Biochemist: The target is a Clostridium toxin of the type II toxin-antitoxin PemK/MazF family: MKCGQGLLLEMDYADGERITKKRPFLVIEVSEKKIKVLNVSSSKNKEHKLGFKSNKRINKYNPPFLKPSFVKLDALYIIEKDSRLKHFLLNNGRKIFPLELENIIESFYDFKKNNTVLQKNTSIDEILKVNAEALSEVAAAK

The starting design is an 80-residue minibinder: SLRETIESFDFDENPDKFMRRLVRYARSRGGQSLYAYLMIAAFSAWQNGELDNEELRRLLLAFFPLDQEEARRTGGPPDN

In silico complex, binder last:
């Protein structure tokens, strides 16, 4: 996993609300054991949400995201680092424009200074269990 | 200097360190420099497999002197 890569994952909201839909995420930090990701949402039909201080437009979204998008700064998702996460990479693992990545990271920490940021830790086992369909397709192809 | 860094850097060893140095340089130029932006764009292409190491170095060594020349000039009229 590398900073600036996108992931497409089914993962609940940081406030605990269940969601069964795959959502894009941007990798903003990689350590030896963990990755930190922010949720990304398409801005189509959601332009009013760009007015919230917790939402930041991604100007150079492609790669890795295919549609005009914004990143949500109010929830941080922390995932155990595992090589099997490569199966969920968006756009062949291509990384976001470097200046855009640095702007997003700075905006996140600026937001965090004065605002509540929810944090959700998720084990690799939970990720793989919830996303089992994609893994079954990979295993069947071998 | 940045020129010396470009000449000798091993992009495969620590690309994130080089990227941060390059972003700091581009920001010091006020966000308006075409050649500083093109250096960032060349690095972005390299990180996504569109350029090899020698192509990246060659482009950076072409753009950096041009940006330095542009930085020395104040608001002169374009020829075109």
């Amino acid at each position: 996993m590398k900073c600036g890569q996108g992931l497409l994952l089914e993962m609940d909201y940081a406030d605990g609300e269940r969601i069964t839909k795959k959502r894009p995420f941007l990798v903003i930090e990689v350590s030896e054991k963990k990755i930190k990701v922010l949720n990304v949402s398409s801005s189509k039909n959601k332009e009013h949400k760009l007015g919230f201080k917790s939402n930041k437009r991604i100007n150079k979204y492609n790669p890795p995201f295919l549609k005009p998008s914004f990143v949500k700064l109010d929830a941080l998702y922390i995932i155990e680092k595992d090589s099997r996460l490569k199966h969920f990479l968006l756009n062949n693992g291509r990384k976001i424009f470097p200046l855009e990545l640095e702007n997003i990271i700075e905006s996140f920490y600026d937001f965090k200074k004065n605002n509540t940021v929810l944090q959700k830790n998720t084990s690799i086992d939970e990720i793989l269990k919830v996303n089992a369909e994609a893994l079954s397709e990979v295993a069947a192809a071998k | 200097s940045l020129r010396e860094t470009i000449e000798s850097f091993d992009f495969d060893e620590n690309p994130d360190k080089f990227m941060r140095r390059l972003v700091r340089y581009a920001r010091s130029r006020g966000g308006q420099s075409l050649y500083a932006y093109l250096m960032i764009a060349a690095f972005s292409a390299w990180q996504n497999g569109e350029l090899d190491n020698e192509e990246l170095r060659r482009l950076l060594l072409a753009f950096f002197p041009l940006d330095q020349e542009e930085a020395r000039r104040t608001g002169g009229p374009p020829d075109n």

How does it sit?

Structural biologist: All structures and binding effects here are model predictions, not experimental findings. The binder's second helix lays Met19 and Val23 against target Pro98, while its Arg27 reaches target Asn103 and Glu106. On its third helix, Tyr37, Ile40, Ala41, Phe43 and Ser44 cover the target's Phe97 and Pro98. Binder Gln47 and Asn48 meet the target loop from Arg94 to Ile96.

Biochemist: Would one expect the first step, Y37W with N48Y, to lower predicted affinity?

Structural biologist: Yes, much weaker binding is predicted. Binder Tyr37 rests on target Phe97, and binder Asn48 touches target Arg94 and hydrogen-bonds to the Lys95 backbone. Larger rings may not fit, but the variant cannot be placed reliably.

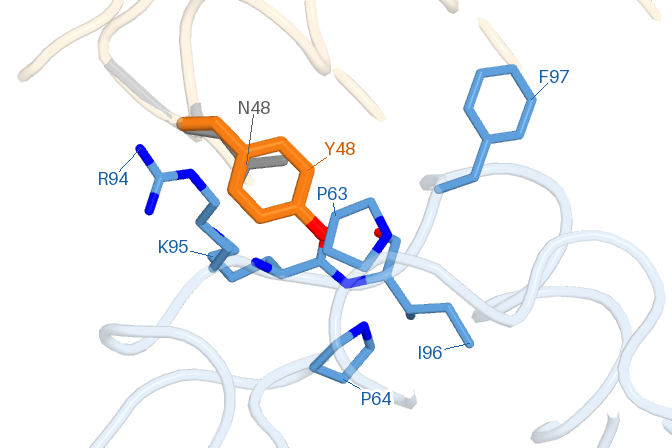
N48Y (old side chain gray, new orange) is overlaid on the earlier pose near target Arg94, Lys95 and Phe97 (blue). In every panel, a dashed line is a polar contact in that particular model; only those that persist from model to model count as bonds in the text.

Biochemist: What is your best estimate for Y37A with N48Q?

Structural biologist: They weaken binding greatly, by this computed estimate. No dependable pose emerges. Alanine removes the ring against target Phe97, and the longer glutamine may misplace the amide that bonds to the target backbone.

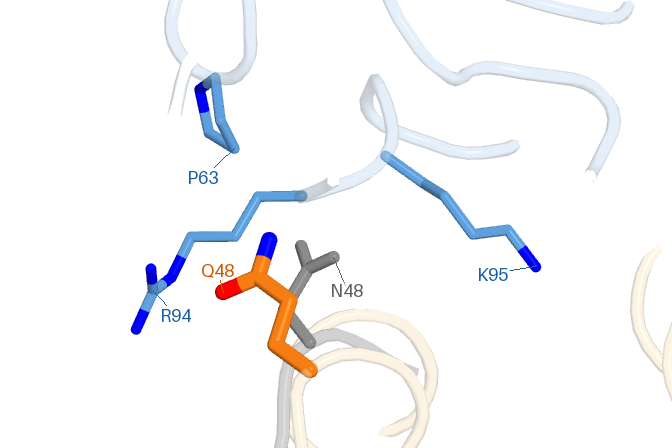
N48Q is overlaid on the earlier pose beside target Arg94 and Lys95.

Biochemist: Tell me what R29S, Q32G and Q47E do to affinity.

Structural biologist: They sharply lower predicted affinity, leaving the pose uncertain. Of the original residues, only binder Gln47 steadily touches the target, lying against Lys95 and hydrogen-bonding to the Ile96 backbone. The other substitutions might affect the binder's fold.

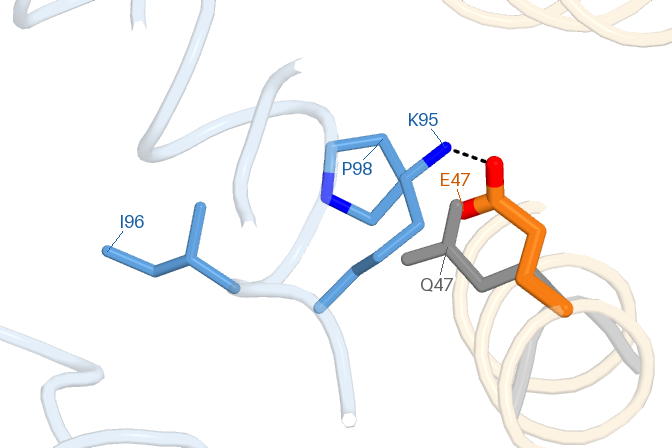
Q47E is shown with target Lys95, Ile96 and Pro98.

Biochemist: After K17A and A41V, how well does it bind?

Structural biologist: Probably about as well as before, the model suggests, so neither is kept. Binder position 17 makes no steady contact either way, and valine at 41 meets target Phe97 as alanine does.

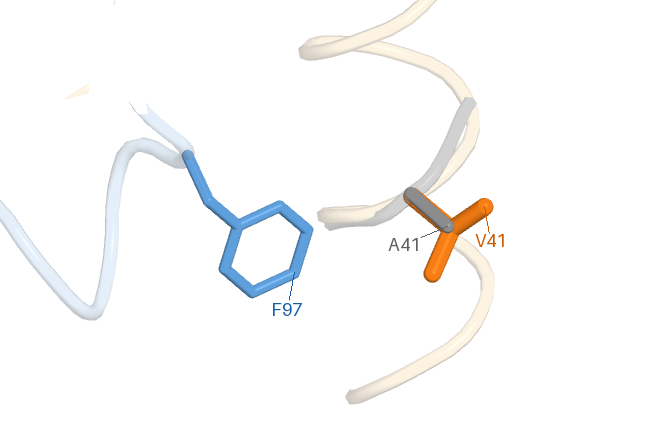
A41V is shown with target Phe97.

Biochemist: Should we expect D16Y, R27V and F43H to weaken binding?

Structural biologist: Yes, far weaker binding is expected, with no trustworthy pose. Valine cannot reproduce binder Arg27's hydrogen bond to target Asn103 or its salt bridge to Glu106. Histidine offers target Pro98 a more polar ring, and tyrosine adds bulk where binder Asp16 grazes target Lys95. Any could contribute.

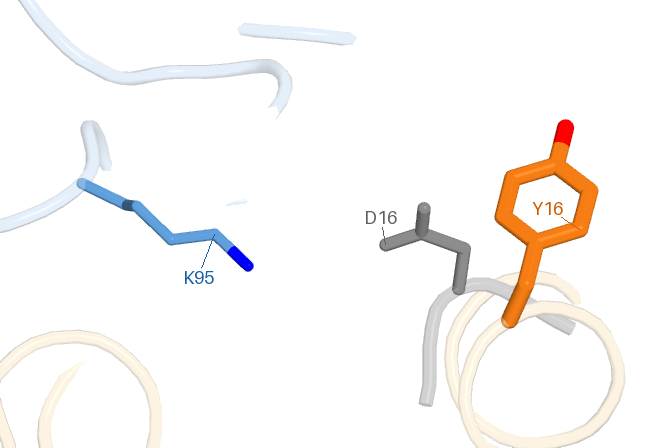
D16Y is overlaid on the earlier pose near target Lys95.

Biochemist: Would you estimate that M19R with Q47E strengthens, weakens or preserves binding?

Structural biologist: Preserves it, by this estimate, so the starting design remains the incumbent. Binder Arg19 keeps methionine's contact with target Pro98, adds Leu101 and forms a salt bridge with Glu102. Binder Glu47 trades the hydrogen bond to target Ile96 for a salt bridge with Lys95.

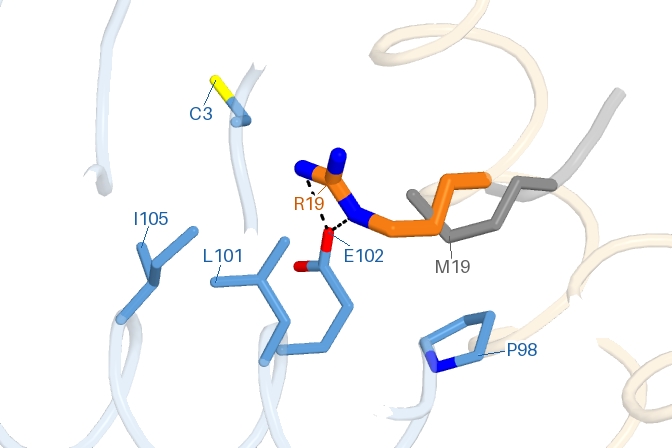
M19R is shown with target Pro98, Leu101 and Glu102.

Biochemist: What do R20L and N48S do to affinity?

Structural biologist: They lower it greatly in the prediction, and the pose is unresolved. Binder Arg20 only brushes target Glu102, though its charge may help. Serine may be too short to keep binder Asn48's hold on the target's Lys95 backbone.

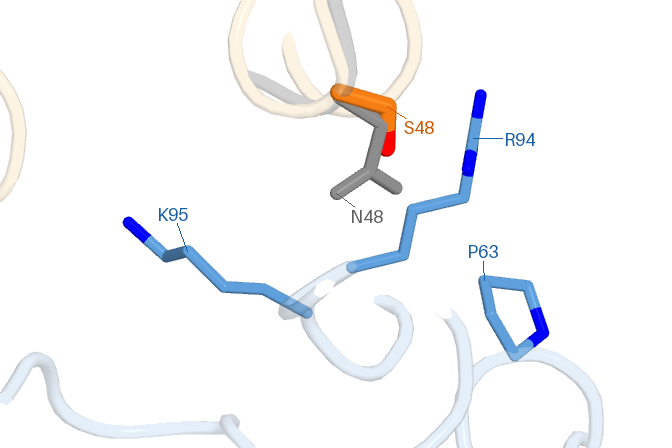
N48S is overlaid on the earlier pose beside target Arg94 and Lys95.

Biochemist: How well does it bind after Q47E alone?

Structural biologist: Less well than before, by prediction, and without a reliable pose. Glutamate cannot donate a hydrogen bond to the target's Ile96 backbone as glutamine can. This suggests that M19R offsets a cost when the two come together.

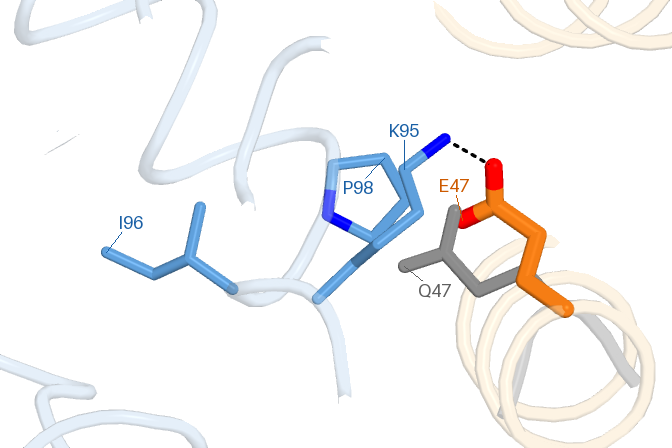
Q47E appears beside target Lys95, Ile96 and Pro98.

Biochemist: Would one expect A26Y, A41V and N53S to bind less well than the incumbent?

Structural biologist: No, far better binding is predicted, and all three carry forward. Binder Tyr26 reaches target Leu99, where alanine has no steady contact. Binder Val41 stays on target Phe97, and position 53 remains uninvolved. A ring covering leucine is a plausible explanation, but this step does not isolate it.

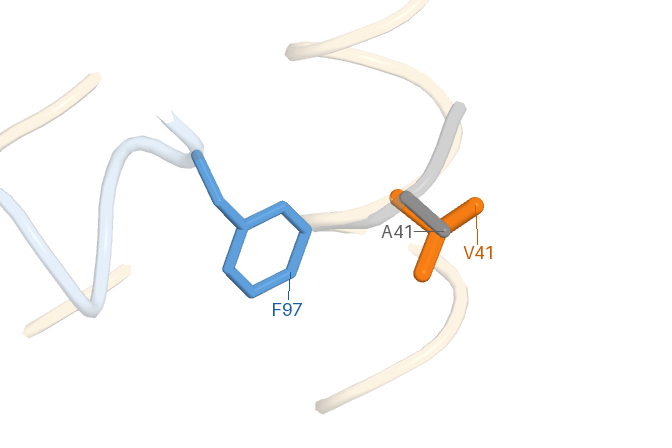
A41V appears beside target Phe97.

Biochemist: Your best estimate for I40V with F43L?

Structural biologist: Much weaker binding is predicted. Binder Val40 still touches target Phe97 and Pro98, and binder Leu43 still meets that proline, but binder Gln47 loses its hydrogen bond to target Ile96. Smaller side chains may seat the helix less snugly.

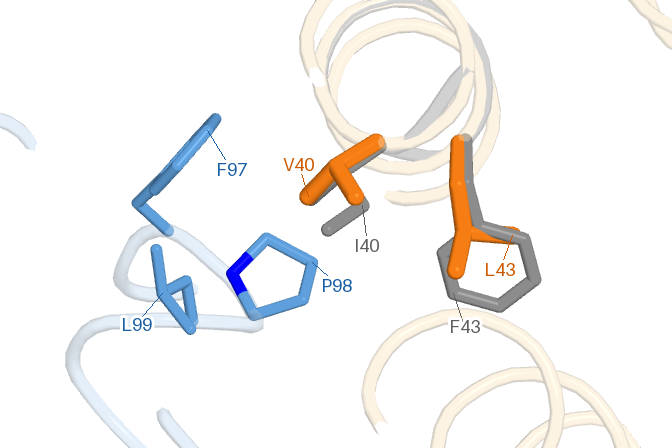
I40V and F43L are shown with target Phe97, Pro98 and Leu99.

Biochemist: Tell me how R20E with R27P affects affinity.

Structural biologist: Predicted affinity falls steeply, with no credible pose. Proline removes the side chain that engages target Asn103 and Glu106 and may disrupt the binder's helix. Glutamate at 20 could also repel target Glu102.

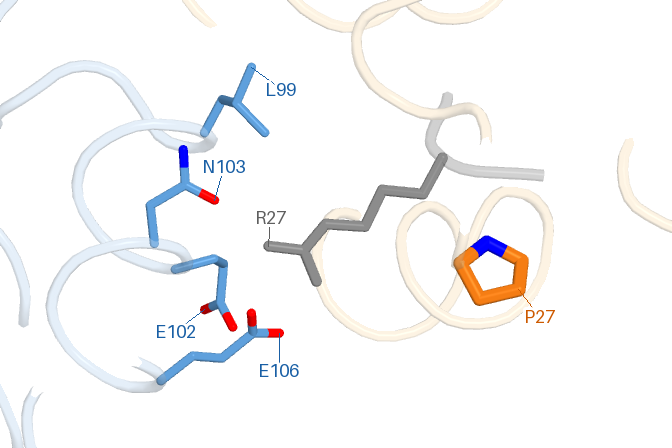
R27P is overlaid on the earlier pose near target Glu102, Asn103 and Glu106.

Biochemist: After M19R and Q47E on the present incumbent, how well does it bind?

Structural biologist: Probably better than before, the model says, and both are kept. Binder Met19 already touches target Pro98 and Glu102; arginine adds Leu101 and a salt bridge to that glutamate. Binder Glu47 again exchanges its hydrogen bond for a salt bridge with target Lys95, and binder Asp16 now meets target Cys3. The pair's value apparently depends on the surrounding sequence.

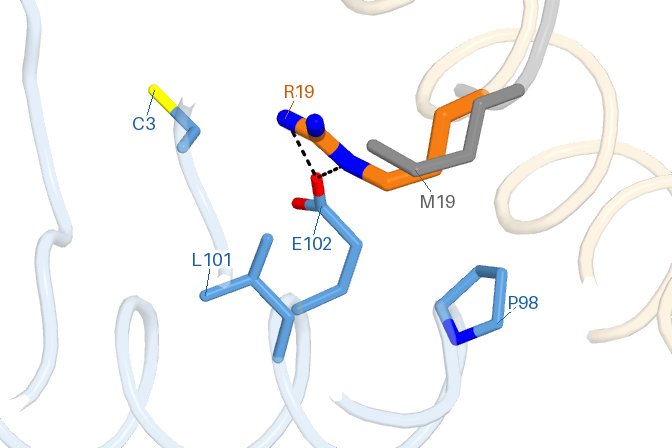
M19R is shown with target Cys3, Pro98, Leu101 and Glu102.

Biochemist: Would you expect S8R, Y37R and G76H to lower predicted affinity?

Structural biologist: Yes, far weaker binding is predicted. Binder positions 8 and 76 have no steady contacts before or after, and arginine at 37 still touches target Phe97, so the contacts don't explain it. Tyrosine may simply suit an aromatic partner better than a flexible, charged chain does.

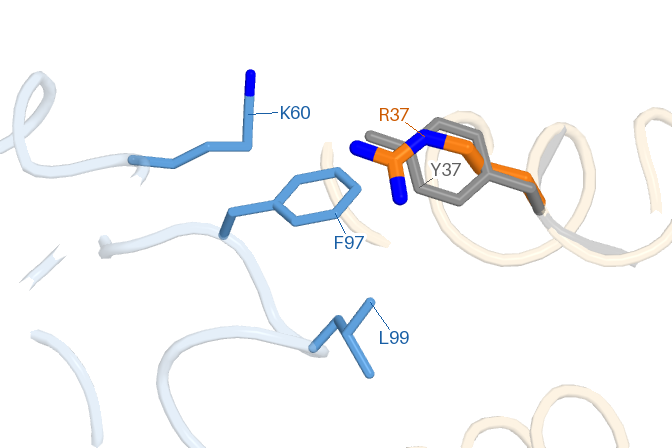
Y37R is shown with target Lys60, Phe97 and Leu99.

Biochemist: Does I40F strengthen, weaken or preserve binding, in your estimate?

Structural biologist: Weakens it greatly, by this estimate. Phenylalanine keeps target Phe97 and Pro98 and even adds Leu99. Since the variant containing valine also fares poorly, I infer that isoleucine's shape matters more than extra contact.

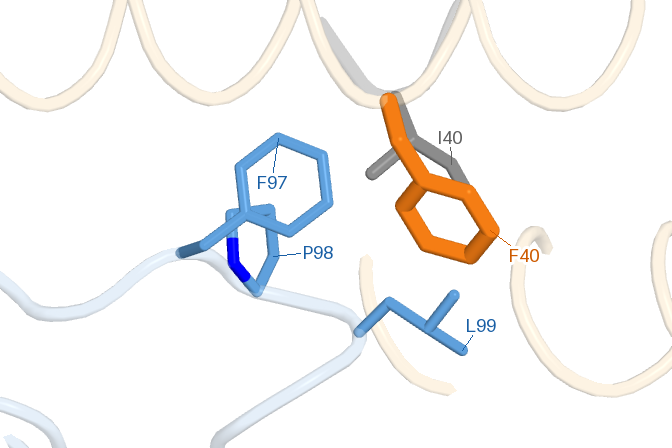
I40F is shown with target Phe97, Pro98 and Leu99.

Biochemist: Tell me what E47Y does to affinity.

Structural biologist: It raises predicted affinity, giving a new incumbent. Binder Tyr47 gives up the salt bridge but still lies against target Lys95, with a backbone hydrogen bond to it. It also reaches target Lys2 and hydrogen-bonds to the Cys3 backbone, while binder Asn48 gains packing against target Lys95. A ring with a polar tip seems suited to spanning these loops.

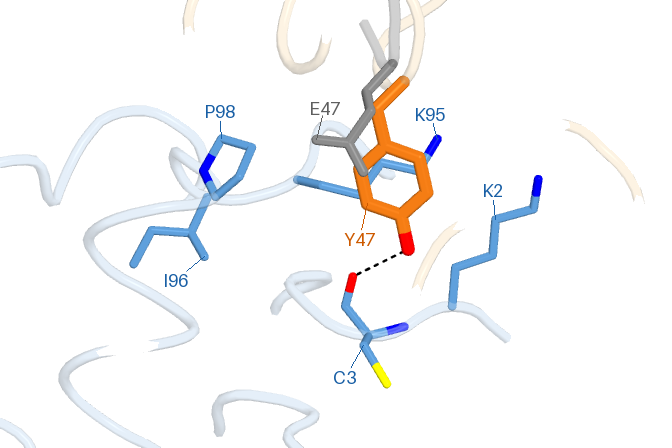
E47Y is shown with target Lys2, Cys3 and Lys95.

Biochemist: After R19K and R20M, how well does it bind?

Structural biologist: Much less well, according to the prediction. Binder Lys19 keeps target Pro98 and the Glu102 salt bridge but loses Leu101. Methionine at 20 touches target Glu102 as arginine does, without the complementary charge. Binder Asp16, Val23 and Tyr47 also lose their packing against target Cys3, Leu99 and Lys2, respectively, suggesting a wider loosening.

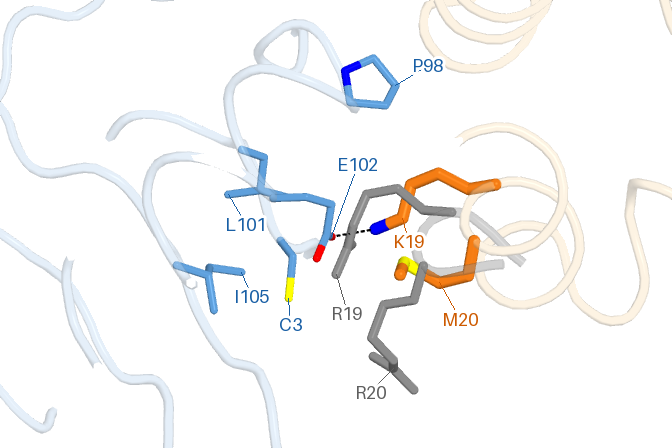
R19K and R20M are shown with target Pro98, Leu101 and Glu102.

Biochemist: Would one expect R19W with S44I to bind less well than the incumbent?

Structural biologist: Yes, much weaker binding is expected, and the placement is uncertain. Tryptophan cannot form arginine's salt bridge with target Glu102, and isoleucine may crowd the spot where binder Ser44 fits against target Phe97 and Pro98.

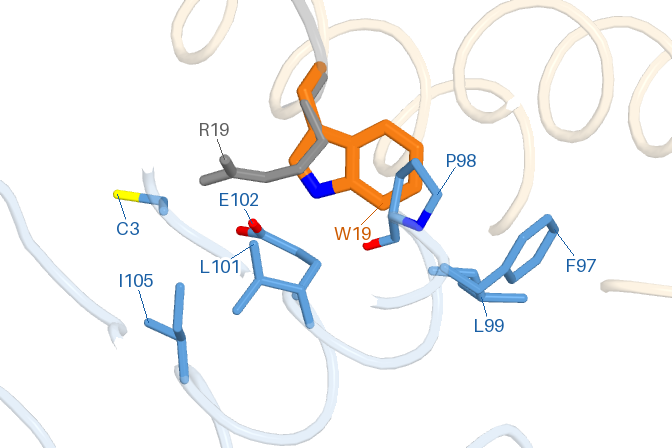
R19W is overlaid on the earlier pose near target Pro98, Leu101 and Glu102.

Biochemist: What is your best estimate for Y26F?

Structural biologist: It preserves binding, by this computed estimate, and the incumbent stays. Either ring rests on target Leu99, so the hydroxyl appears dispensable.

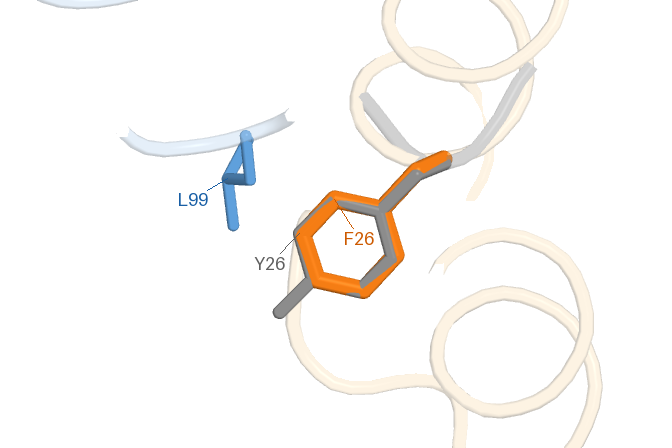
Y26F is shown with target Leu99.

Biochemist: Which design comes out best overall?

Structural biologist: The one carrying M19R, A26Y, A41V, Q47Y and N53S, with a confidently modelled interface and far better predicted binding than the start: SLRETIESFDFDENPDKFRRRLVRYYRSRGGQSLYAYLMIVAFSAWYNGELDSEELRRLLLAFFPLDQEEARRTGGPPDN

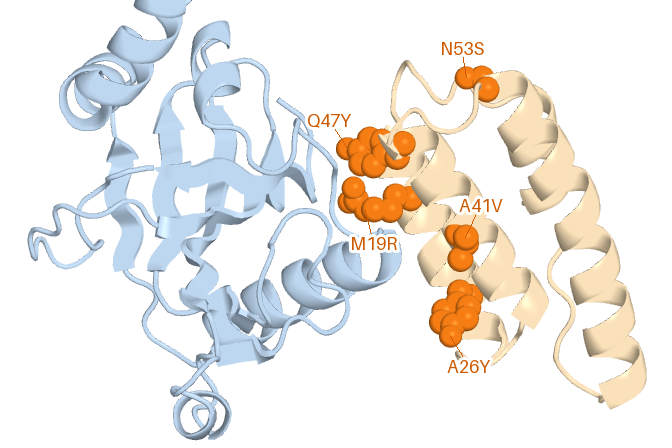
The final complex shows the target in pale blue, the binder in pale orange and the substituted side chains as orange spheres.

Biochemist: What does this target want from a binder?

Structural biologist: The predictions favor a fitted, largely nonpolar cover for target Phe97, Pro98 and Leu99. On the binder, that means tyrosine or phenylalanine at 26, Tyr37, Ile40, alanine or valine at 41, Phe43 and a small Ser44. Beside this patch, they favor binder arginines at 19, 20 and 27 facing target Glu102 and Glu106, and binder Tyr47 and Asn48 hydrogen-bonding to the target's loop backbone.

They disfavor phenylalanine at binder position 40, and glutamate at 47 without Arg19. Variants that replace binder Tyr37, Phe43, Ser44 or Asn48, or remove those arginines, also fare poorly, although those substitutions come in combinations, so their individual costs remain uncertain.